# Shaping a minibinder against orotate phosphoribosyltransferase

The target is orotate phosphoribosyltransferase, an enzyme of pyrimidine biosynthesis, here from a Gammaproteobacteria bacterium. The site centres on strands and loops near the start of its chain, where side chains and backbone groups are both open to a partner.

The target sequence, which may be one domain of the protein: MYTRQQEFLEFAYVSGALKFGQFVLNSGRTSPYFLNTGNFSNGADLMKLSGFYADTIAQQFSSEFMLYGPAYKGIPLAAATAVSLNYNHNRSVPFAFDRKEAKDHGELGWIVGAPLTGDVVIVEDVITSGHSVEKAVDIIQKQGAHPMAVVISLDRMEKCVDSEQSAVQQVQERYDVDVLSVATFNDLLEFVDNMRELNDTSNLLKAYGKQFVVD

The starting design, a minibinder of 90 residues: GIEEYDKKLAKVKKVEPIDVEYSAEQYKNLVELDASEKAMNKLLKKAGIDPDDVLDVKYAPAMDEDDPDAAVLVYRLKDKPDKAKILRLN

Modelled complex:
């Protein structure tokens, strides 16, 4: 039986965004898998990804909100997700994003798009350190808006190096925001466990989960 | 291909050691990106590492919130073939 989470993971695997092997994380830790959805450069893949983001947001929130996409990976994601919310859910929402550098001719050129007001959903590819979310929360709050949630592609559920908590858990507690994900590490375990050709990968993921994944 | 990754390596401004070592088995099993040895050797030199002392080197993808193209160099020294060291590329 296909769930939306399993459909997303199949899409990510077939497209090459989800890979198995031995990969380096920013911390230097090795991971048996790697998911990179921030690098899609064609319309079909971006449309599918943004459809999963829109479904995830629309299932959680029936209230009014806007989107915010931190530069650079969040910019195309926020725009495409706004389009998918309208096309798939008949919900036309404002969106905004930032520049990495201030504009030459104005201090107020840092935010592009709709004014930041009301409830804001931050659109990210992934949370690893939480630094990008921290910056986004600060920007939103300084504009007098409310950072309500962050949406990401995959919650790795992975403990930070110096903590028993994941970066997602820390972000939720520190900023009082919901973190929504299209899929989680547990969904990934299910996905791999259902594929006979990935039996060795499934065992590596289970061992990884015992060591590094939060309960 | 190899030409695209060589162009990315040419853009690297800074090379930083990470204080983590891999075993030879971890190094062997790393998923790698296809880049020329010449391009990788330039970055080893930038980090103060003589390519003549290097046993082998891999260019590997890395996960980064801010950079979807983030990558590292992972290398072994001829006199310490049982360990691999990591250079973050910025």
């Amino acid at each position: 039986m296909y769930t939306r989470q399993q459909e997303f993971l199949e899409f990510a695997y077939v497209s090459g965004a989800l890979k198995f092997g031995q990969f380096v994380l920013n911390s230097g830790r090795t991971s048996p898998y790697f998911l990179n959805t921030g690098n899609f450069s064609n319309g079909a893949d971006l449309m599918k990804l943004s459809g999963f983001y829109a479904d995830t947001i629309a299932q959680q929130f029936s209230s009014e909100f806007m989107l915010y996409g931190p530069a650079y990976k969040g910019i195309p994601l926020a725009a495409a997700t706004a389009v998918s919310l309208n096309y798939n859910h008949n919900r036309s929402v404002p969106f905004a994003f930032d520049r990495k550098e201030a504009k030459d001719h104005g201090e107020l050129g840092w935010i592009v798009g709709a004014p930041l007001t009301g409830d804001v959903v931050i659109v990210e590819d992934v949370i690893t350190s939480g630094h990008s979310v921290e910056k986004a929360v600060d920007i939103i709050q300084k504009q007098g808006a409310h950072p309500m949630a962050v949406v990401i592609s995959l919650d790795r559920m992975e403990k930070c190096v110096d903590s028993e908590q994941s970066a997602v858990q820390q972000v939720q507690e520190r900023y009082d925001v919901d973190v929504l994900s299209v899929a989680t590490f547990n969904d990934l375990l299910e996905f791999v466990d259902n594929m006979r050709e990935l039996n060795d990968t499934s065992n590596l993921l289970k061992a990884y989960g015992k060591q590094f994944v939060v309960d | 291909g190899i030409e695209e990754y060589d162009k990315k390596l040419a853009k690297v401004k800074k090379v930083e050691p990470i204080d983590v070592e891999y075993s030879a088995e971890q190094y062997k099993n790393l998923v790698e990106l296809d880049a020329s040895e010449k391009a990788m050797n330039k970055l080893l030199k930038k980090a103060g590492i003589d390519p003549d002392d290097v046993l082998d080197v891999k260019y590997a993808p890395a996960m980064d919130e801010d950079d979807p193209d983030a990558a590292v160099l992972v290398y072994r020294l001829k006199d310490k073939p049982d360990k691999a060291k990591i250079l973050r590329l910025n």

All structures and binding outcomes here are predicted rather than measured. Each mutant is made from the best design so far, called the template, and compared with it.

At the start, binder V31 and M63 form backbone hydrogen bonds with target Q22 and V24, respectively. Binder Y22, L30, V72 and R88 meet the same stretch of the target, while binder E65 reaches a second patch, from target V126 to S132.

## Side chains facing target Q22 to T30

Mutant 1. What does R to K at position 88, on a binder strand, do to the design?

Result: The modelled interface deteriorates. Binder R88 hydrogen-bonds to both the backbone and the side chain of target N26, whereas the lysine mutant cannot be placed reliably on the target. Since the charge is unchanged, arginine's branched array of hydrogen-bond donors is probably what matters. R88 stays.

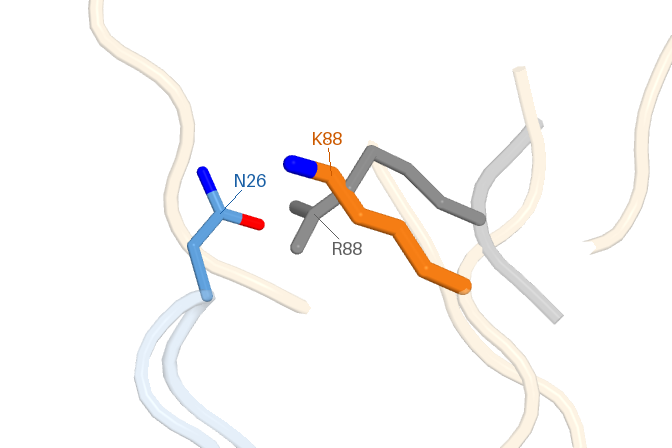
R to K at position 88 beside target N26, with the old side chain gray, the new one orange and the target blue. Here and below, any dashes link polar atoms that lie close in one sampled model; some don't hold up in repeat predictions, and the text doesn't count them.

Mutant 2. How does L to M at position 30, in a binder loop, fare?

Result: It comes out behind in the prediction. Binder L30 rests against target Q22, and with methionine no dependable bound arrangement emerges. Both residues are hydrophobic, so the longer, more flexible chain may simply fit less well.

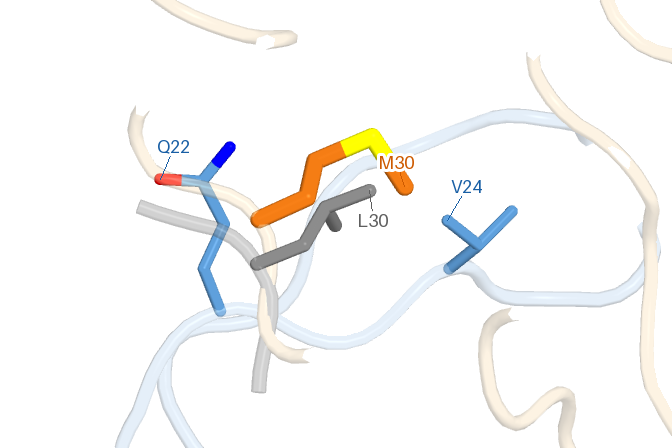
L to M at position 30, with target Q22 and V24.

Mutant 3. What if the replacement is L to H at position 30?

Result: The modelled interface deteriorates sharply. The binder's placement becomes uncertain, leaving no new contacts to compare with leucine's packing against target Q22. A flat, polar ring is plausibly a poor substitute for a branched hydrocarbon here.

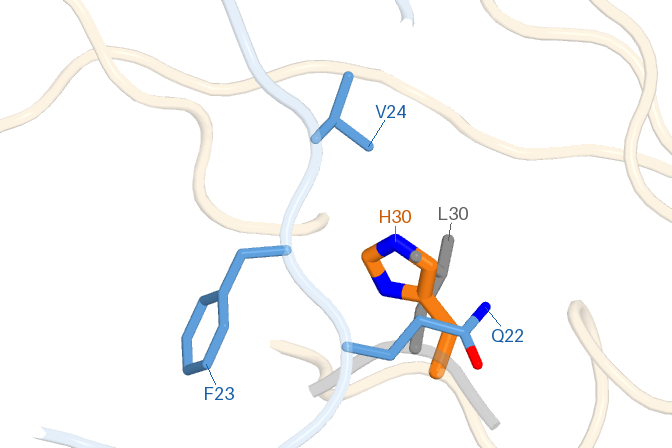
L to H at position 30, near target Q22, F23 and V24.

Mutant 4. What follows from pairing Y to I at position 22 with M to D at position 63, both in binder loops?

Result: The pair comes out behind in the prediction. Binder Y22 lies against target V24 and T30 and hydrogen-bonds to the G28 backbone, while binder M63 contacts target L25, F34, T128 and R156. The mutant has no trustworthy placement. Isoleucine lacks the hydroxyl and aspartate brings charge into a partly hydrophobic patch, so either could be responsible.

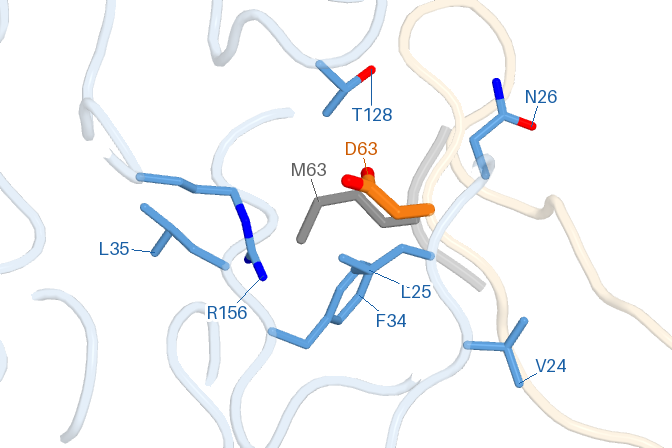
M to D at position 63, among target V24, L25, F34, T128 and R156.

Mutant 5. How does the design respond to Y in place of L, that is, L to Y at position 30?

Result: The modelled interface deteriorates, and the starting design remains the template. The prediction does not settle on a way of binding, perhaps because tyrosine is too bulky for leucine's space beside target Q22.

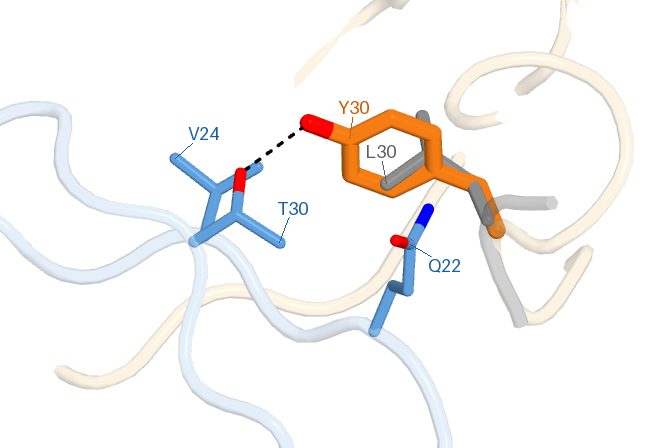
L to Y at position 30, with target Q22, V24 and T30.

## Around target V24, N26 and G28

Mutant 6. What is the effect of A to V at position 62, in a binder loop?

Result: The modelled interface improves greatly, and this mutant becomes the template. Binder A62 only grazes target V24 and F34, but valine sits against target V24 and N26. Its extra methyl groups probably fill space that alanine leaves empty.

Other contacts adjust. Binder L30 now also reaches target V24. Binder M63 gains target V126 while giving up L25, T128 and its backbone hydrogen bond with V24. A design can thus advance even as individual contacts disappear.

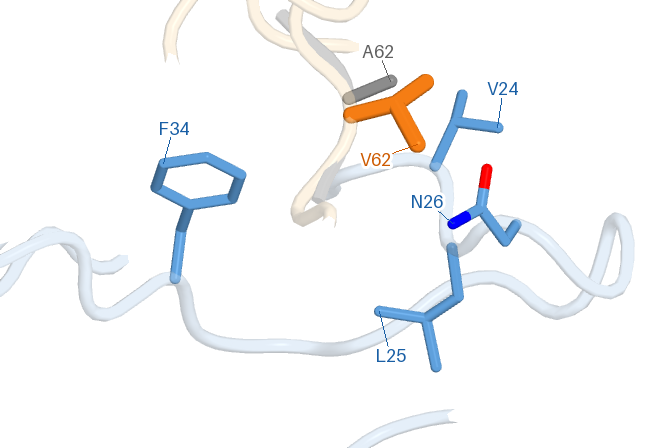
A to V at position 62, with target V24, L25, N26 and F34.

Mutant 7. What happens with V to L at position 20, in a binder loop, together with R to I at position 88?

Result: This mutant comes out behind in the prediction. Binder L20 touches target G28 as valine does, but I88 makes no lasting contact, so the hydrogen bonds to target N26 are gone. New hydrogen bonds elsewhere, including one from binder Q26 to target T30, do not offset the losses. Removing arginine is the likelier cause, given mutant 1, although the replacements are not separated here.

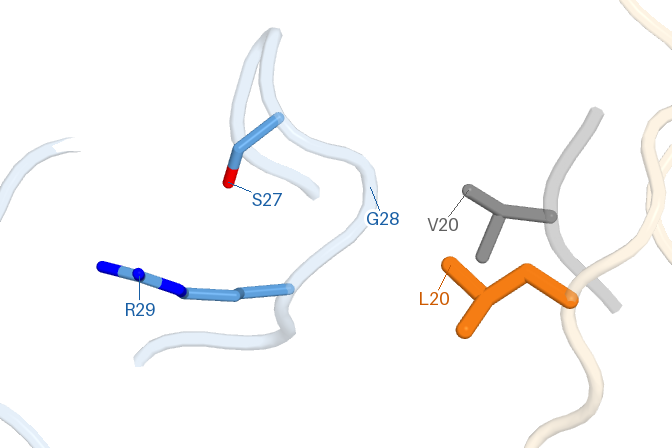
V to L at position 20, beside target S27, G28 and R29.

Mutant 8. How do E to F at position 25, in a binder helix, and P to V at position 61, on a strand, fare together?

Result: They come out far behind in the prediction. In the template, binder E25 merely brushes target Q22, and P61 is just as lightly engaged with target F23, V24 and F34. Even so, the mutant cannot be positioned with confidence. Such faint contacts do not explain the loss; an effect on the binder's own shape is possible.

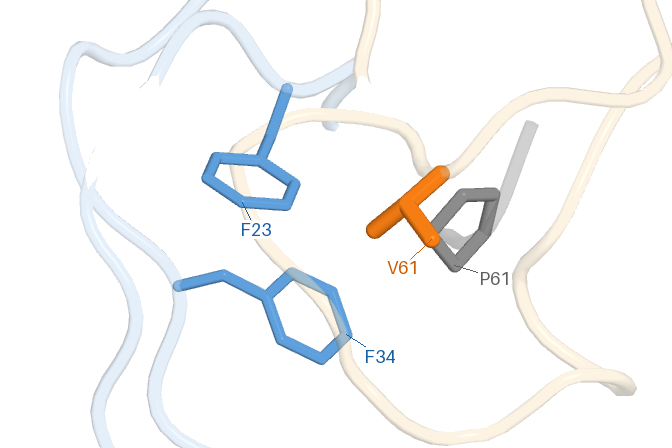
P to V at position 61 near target F23 and F34, with the mutant laid onto the template's pose.

Mutant 9. What comes of Y to L at position 22 combined with M to D at position 63?

Result: The modelled interface deteriorates. Binder L22 keeps target T30 but loses V24 and G28, hydrogen bond included. Binder D63 retains target F34 and V126, loses R156 and forms a salt bridge with K73, but it also lies near the negatively charged target D125. Repulsion may offset the salt bridge, though the missing tyrosine could equally account for the outcome.

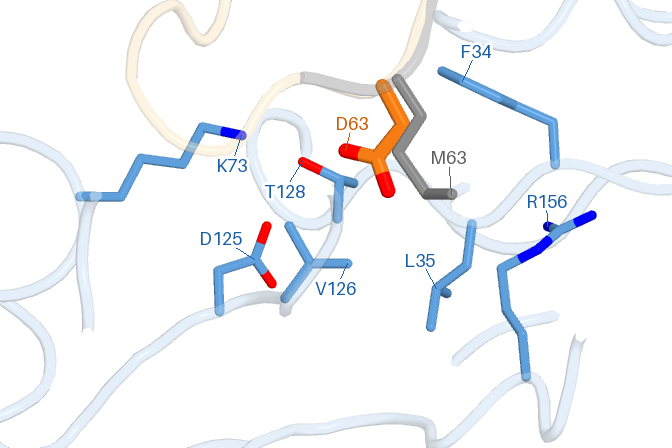
M to D at position 63, with target F34, K73, D125, V126 and R156.

Mutant 10. With V62 in the template, what does L to M at position 30 do?

Result: It comes out behind in the prediction, as before. This time the contacts can be read: leucine touches both target Q22 and V24, and methionine only V24. Leucine's fork seems better shaped to span the two.

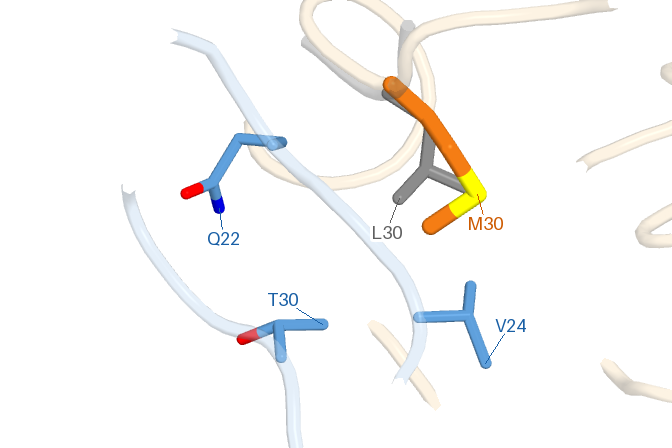
L to M at position 30, shown with target Q22, V24 and T30.

Mutant 11. How does Y to W at position 22 compare with the template?

Result: The modelled interface deteriorates. Tryptophan preserves the contact with target V24 and the hydrogen bond to the G28 backbone, but no longer packs against G28 or T30. Binder V62 and V72 also lose touch with target V24. The larger ring appears to disturb the surrounding fit, so keeping the hydrogen bond is not enough.

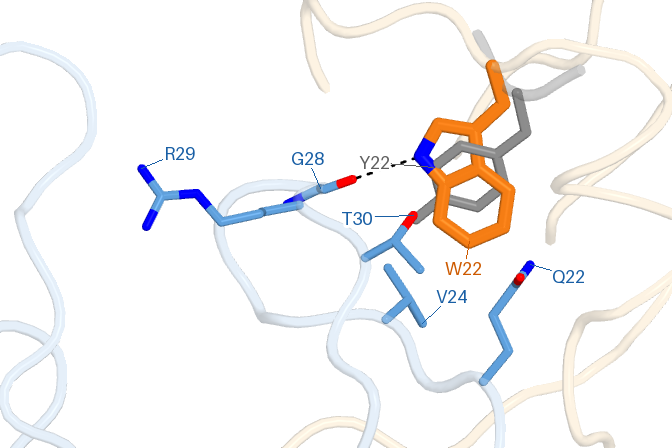
Y to W at position 22, near target V24, G28 and T30.

## The binder loops around positions 63 and 30

Mutant 12. What is the outcome of two loop replacements, E to D at position 65 and D to T at position 67?

Result: The mutant comes out ahead in the prediction, and both replacements enter the template. Binder E65 makes a network of hydrogen bonds along target T128 to S132, whereas D65 leaves that patch and only skims target N26. Binder D67 has a marginal contact with target K73, and T67 has no consistent partner.

The binder shifts on the target. Its Q26 now hydrogen-bonds to target T30 instead of Q22, its N29 pairs backbones with target Q22, and its M63 meets target F23. Binder V20 loses target G28, and binder Y22 loses target V24. A better seat along the strands may outweigh the lost network, but neither replacement can be credited alone.

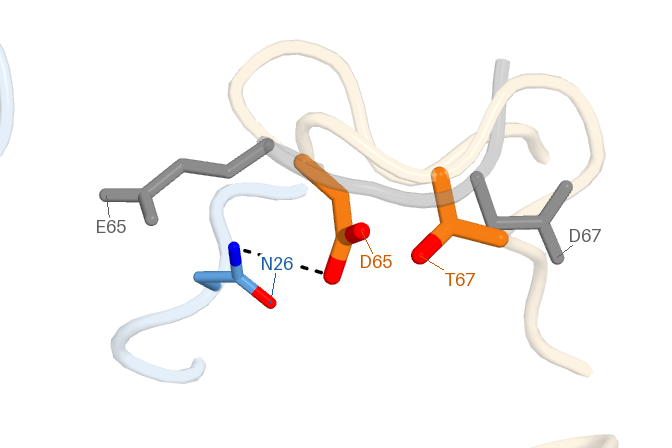
E to D at position 65 and D to T at position 67, with target N26 and the old binder laid onto the new pose.

Mutant 13. In this arrangement, what does L to F at position 30 bring?

Result: The modelled interface deteriorates severely. Leucine lies against target Q22 and V24, while phenylalanine yields no reliable complex. Alongside histidine and tyrosine, this suggests that a rigid ring suits the position poorly, whatever its polarity.

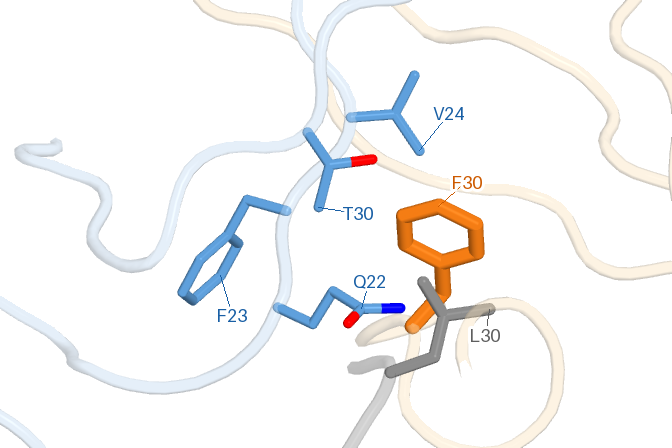
L to F at position 30, among target Q22, F23, V24 and T30.

Mutant 14. Where does M to V at position 63 leave the design?

Result: The modelled interface improves, and V63 is carried forward. Like methionine in the template, valine contacts target F23 and F34 and makes a backbone hydrogen bond with target V24, so the contacts do not explain the gain. A compact, beta-branched residue may favor the extended backbone that this bond needs.

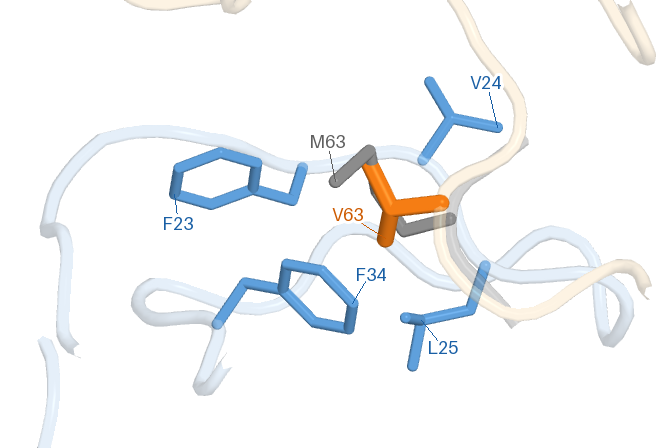
M to V at position 63, with target F23, V24, L25 and F34.

Mutant 15. What does L to V at position 30 do?

Result: It comes out behind in the prediction, and L30 stays. Leucine presses against target Q22, whereas valine scarcely reaches Q22 or V24. One carbon shorter, it is probably too small for the gap.

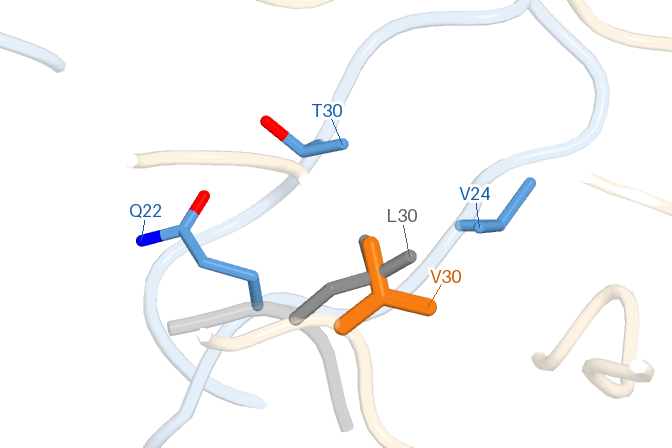
L to V at position 30, beside target Q22, V24 and T30.

## The whole interface

The best design is mutant 14, which comes out far ahead of the start in the prediction and has a confidently modelled interface. It carries A to V at position 62, M to V at position 63, E to D at position 65 and D to T at position 67.

Its sequence: GIEEYDKKLAKVKKVEPIDVEYSAEQYKNLVELDASEKAMNKLLKKAGIDPDDVLDVKYAPVVDDDTPDAAVLVYRLKDKPDKAKILRLN

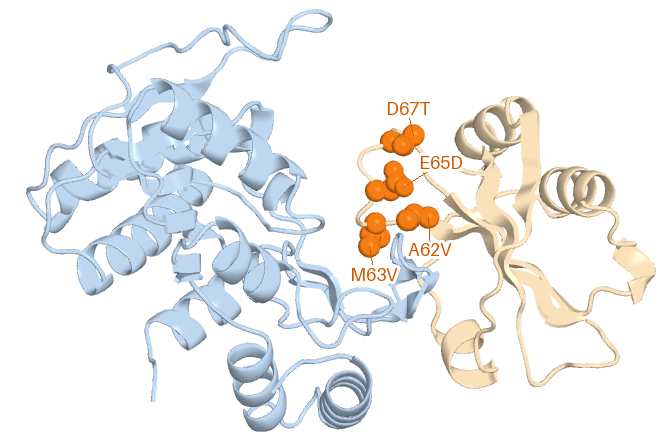
The final complex, with the target pale blue, the binder pale orange and the side chains that differ from the start as orange spheres.

The predictions favor a binder that follows the target's strands and loops from G21 to F34. Backbone hydrogen bonds set the alignment: binder N29 and V31 pair with target Q22, and binder V63 with target V24. Compact hydrophobic side chains fill in around them, with binder V62 against target L25 and N26, binder V63 against target F23 and F34, and binder V72 against target V24.

Polar contacts complete the modelled interface. Tyrosine is favored at binder position 22, where it bonds to the backbone of target G28 and rests on T30, and arginine at position 88, where it bonds to target N26. Binder Q26 and D64 add hydrogen bonds to target T30 and the N26 backbone, respectively. The glutamate reaching toward target T128 to S132 appears dispensable.

At binder position 30, the predictions prefer leucine to every alternative tried, whether a ring, the longer methionine or the shorter valine. They also disfavor tryptophan at 22 and lysine at 88. Aspartate at 63, aliphatic residues at 22, and the combined replacements at 20 and 88 or at 25 and 61 call for caution, though that evidence comes only from paired changes.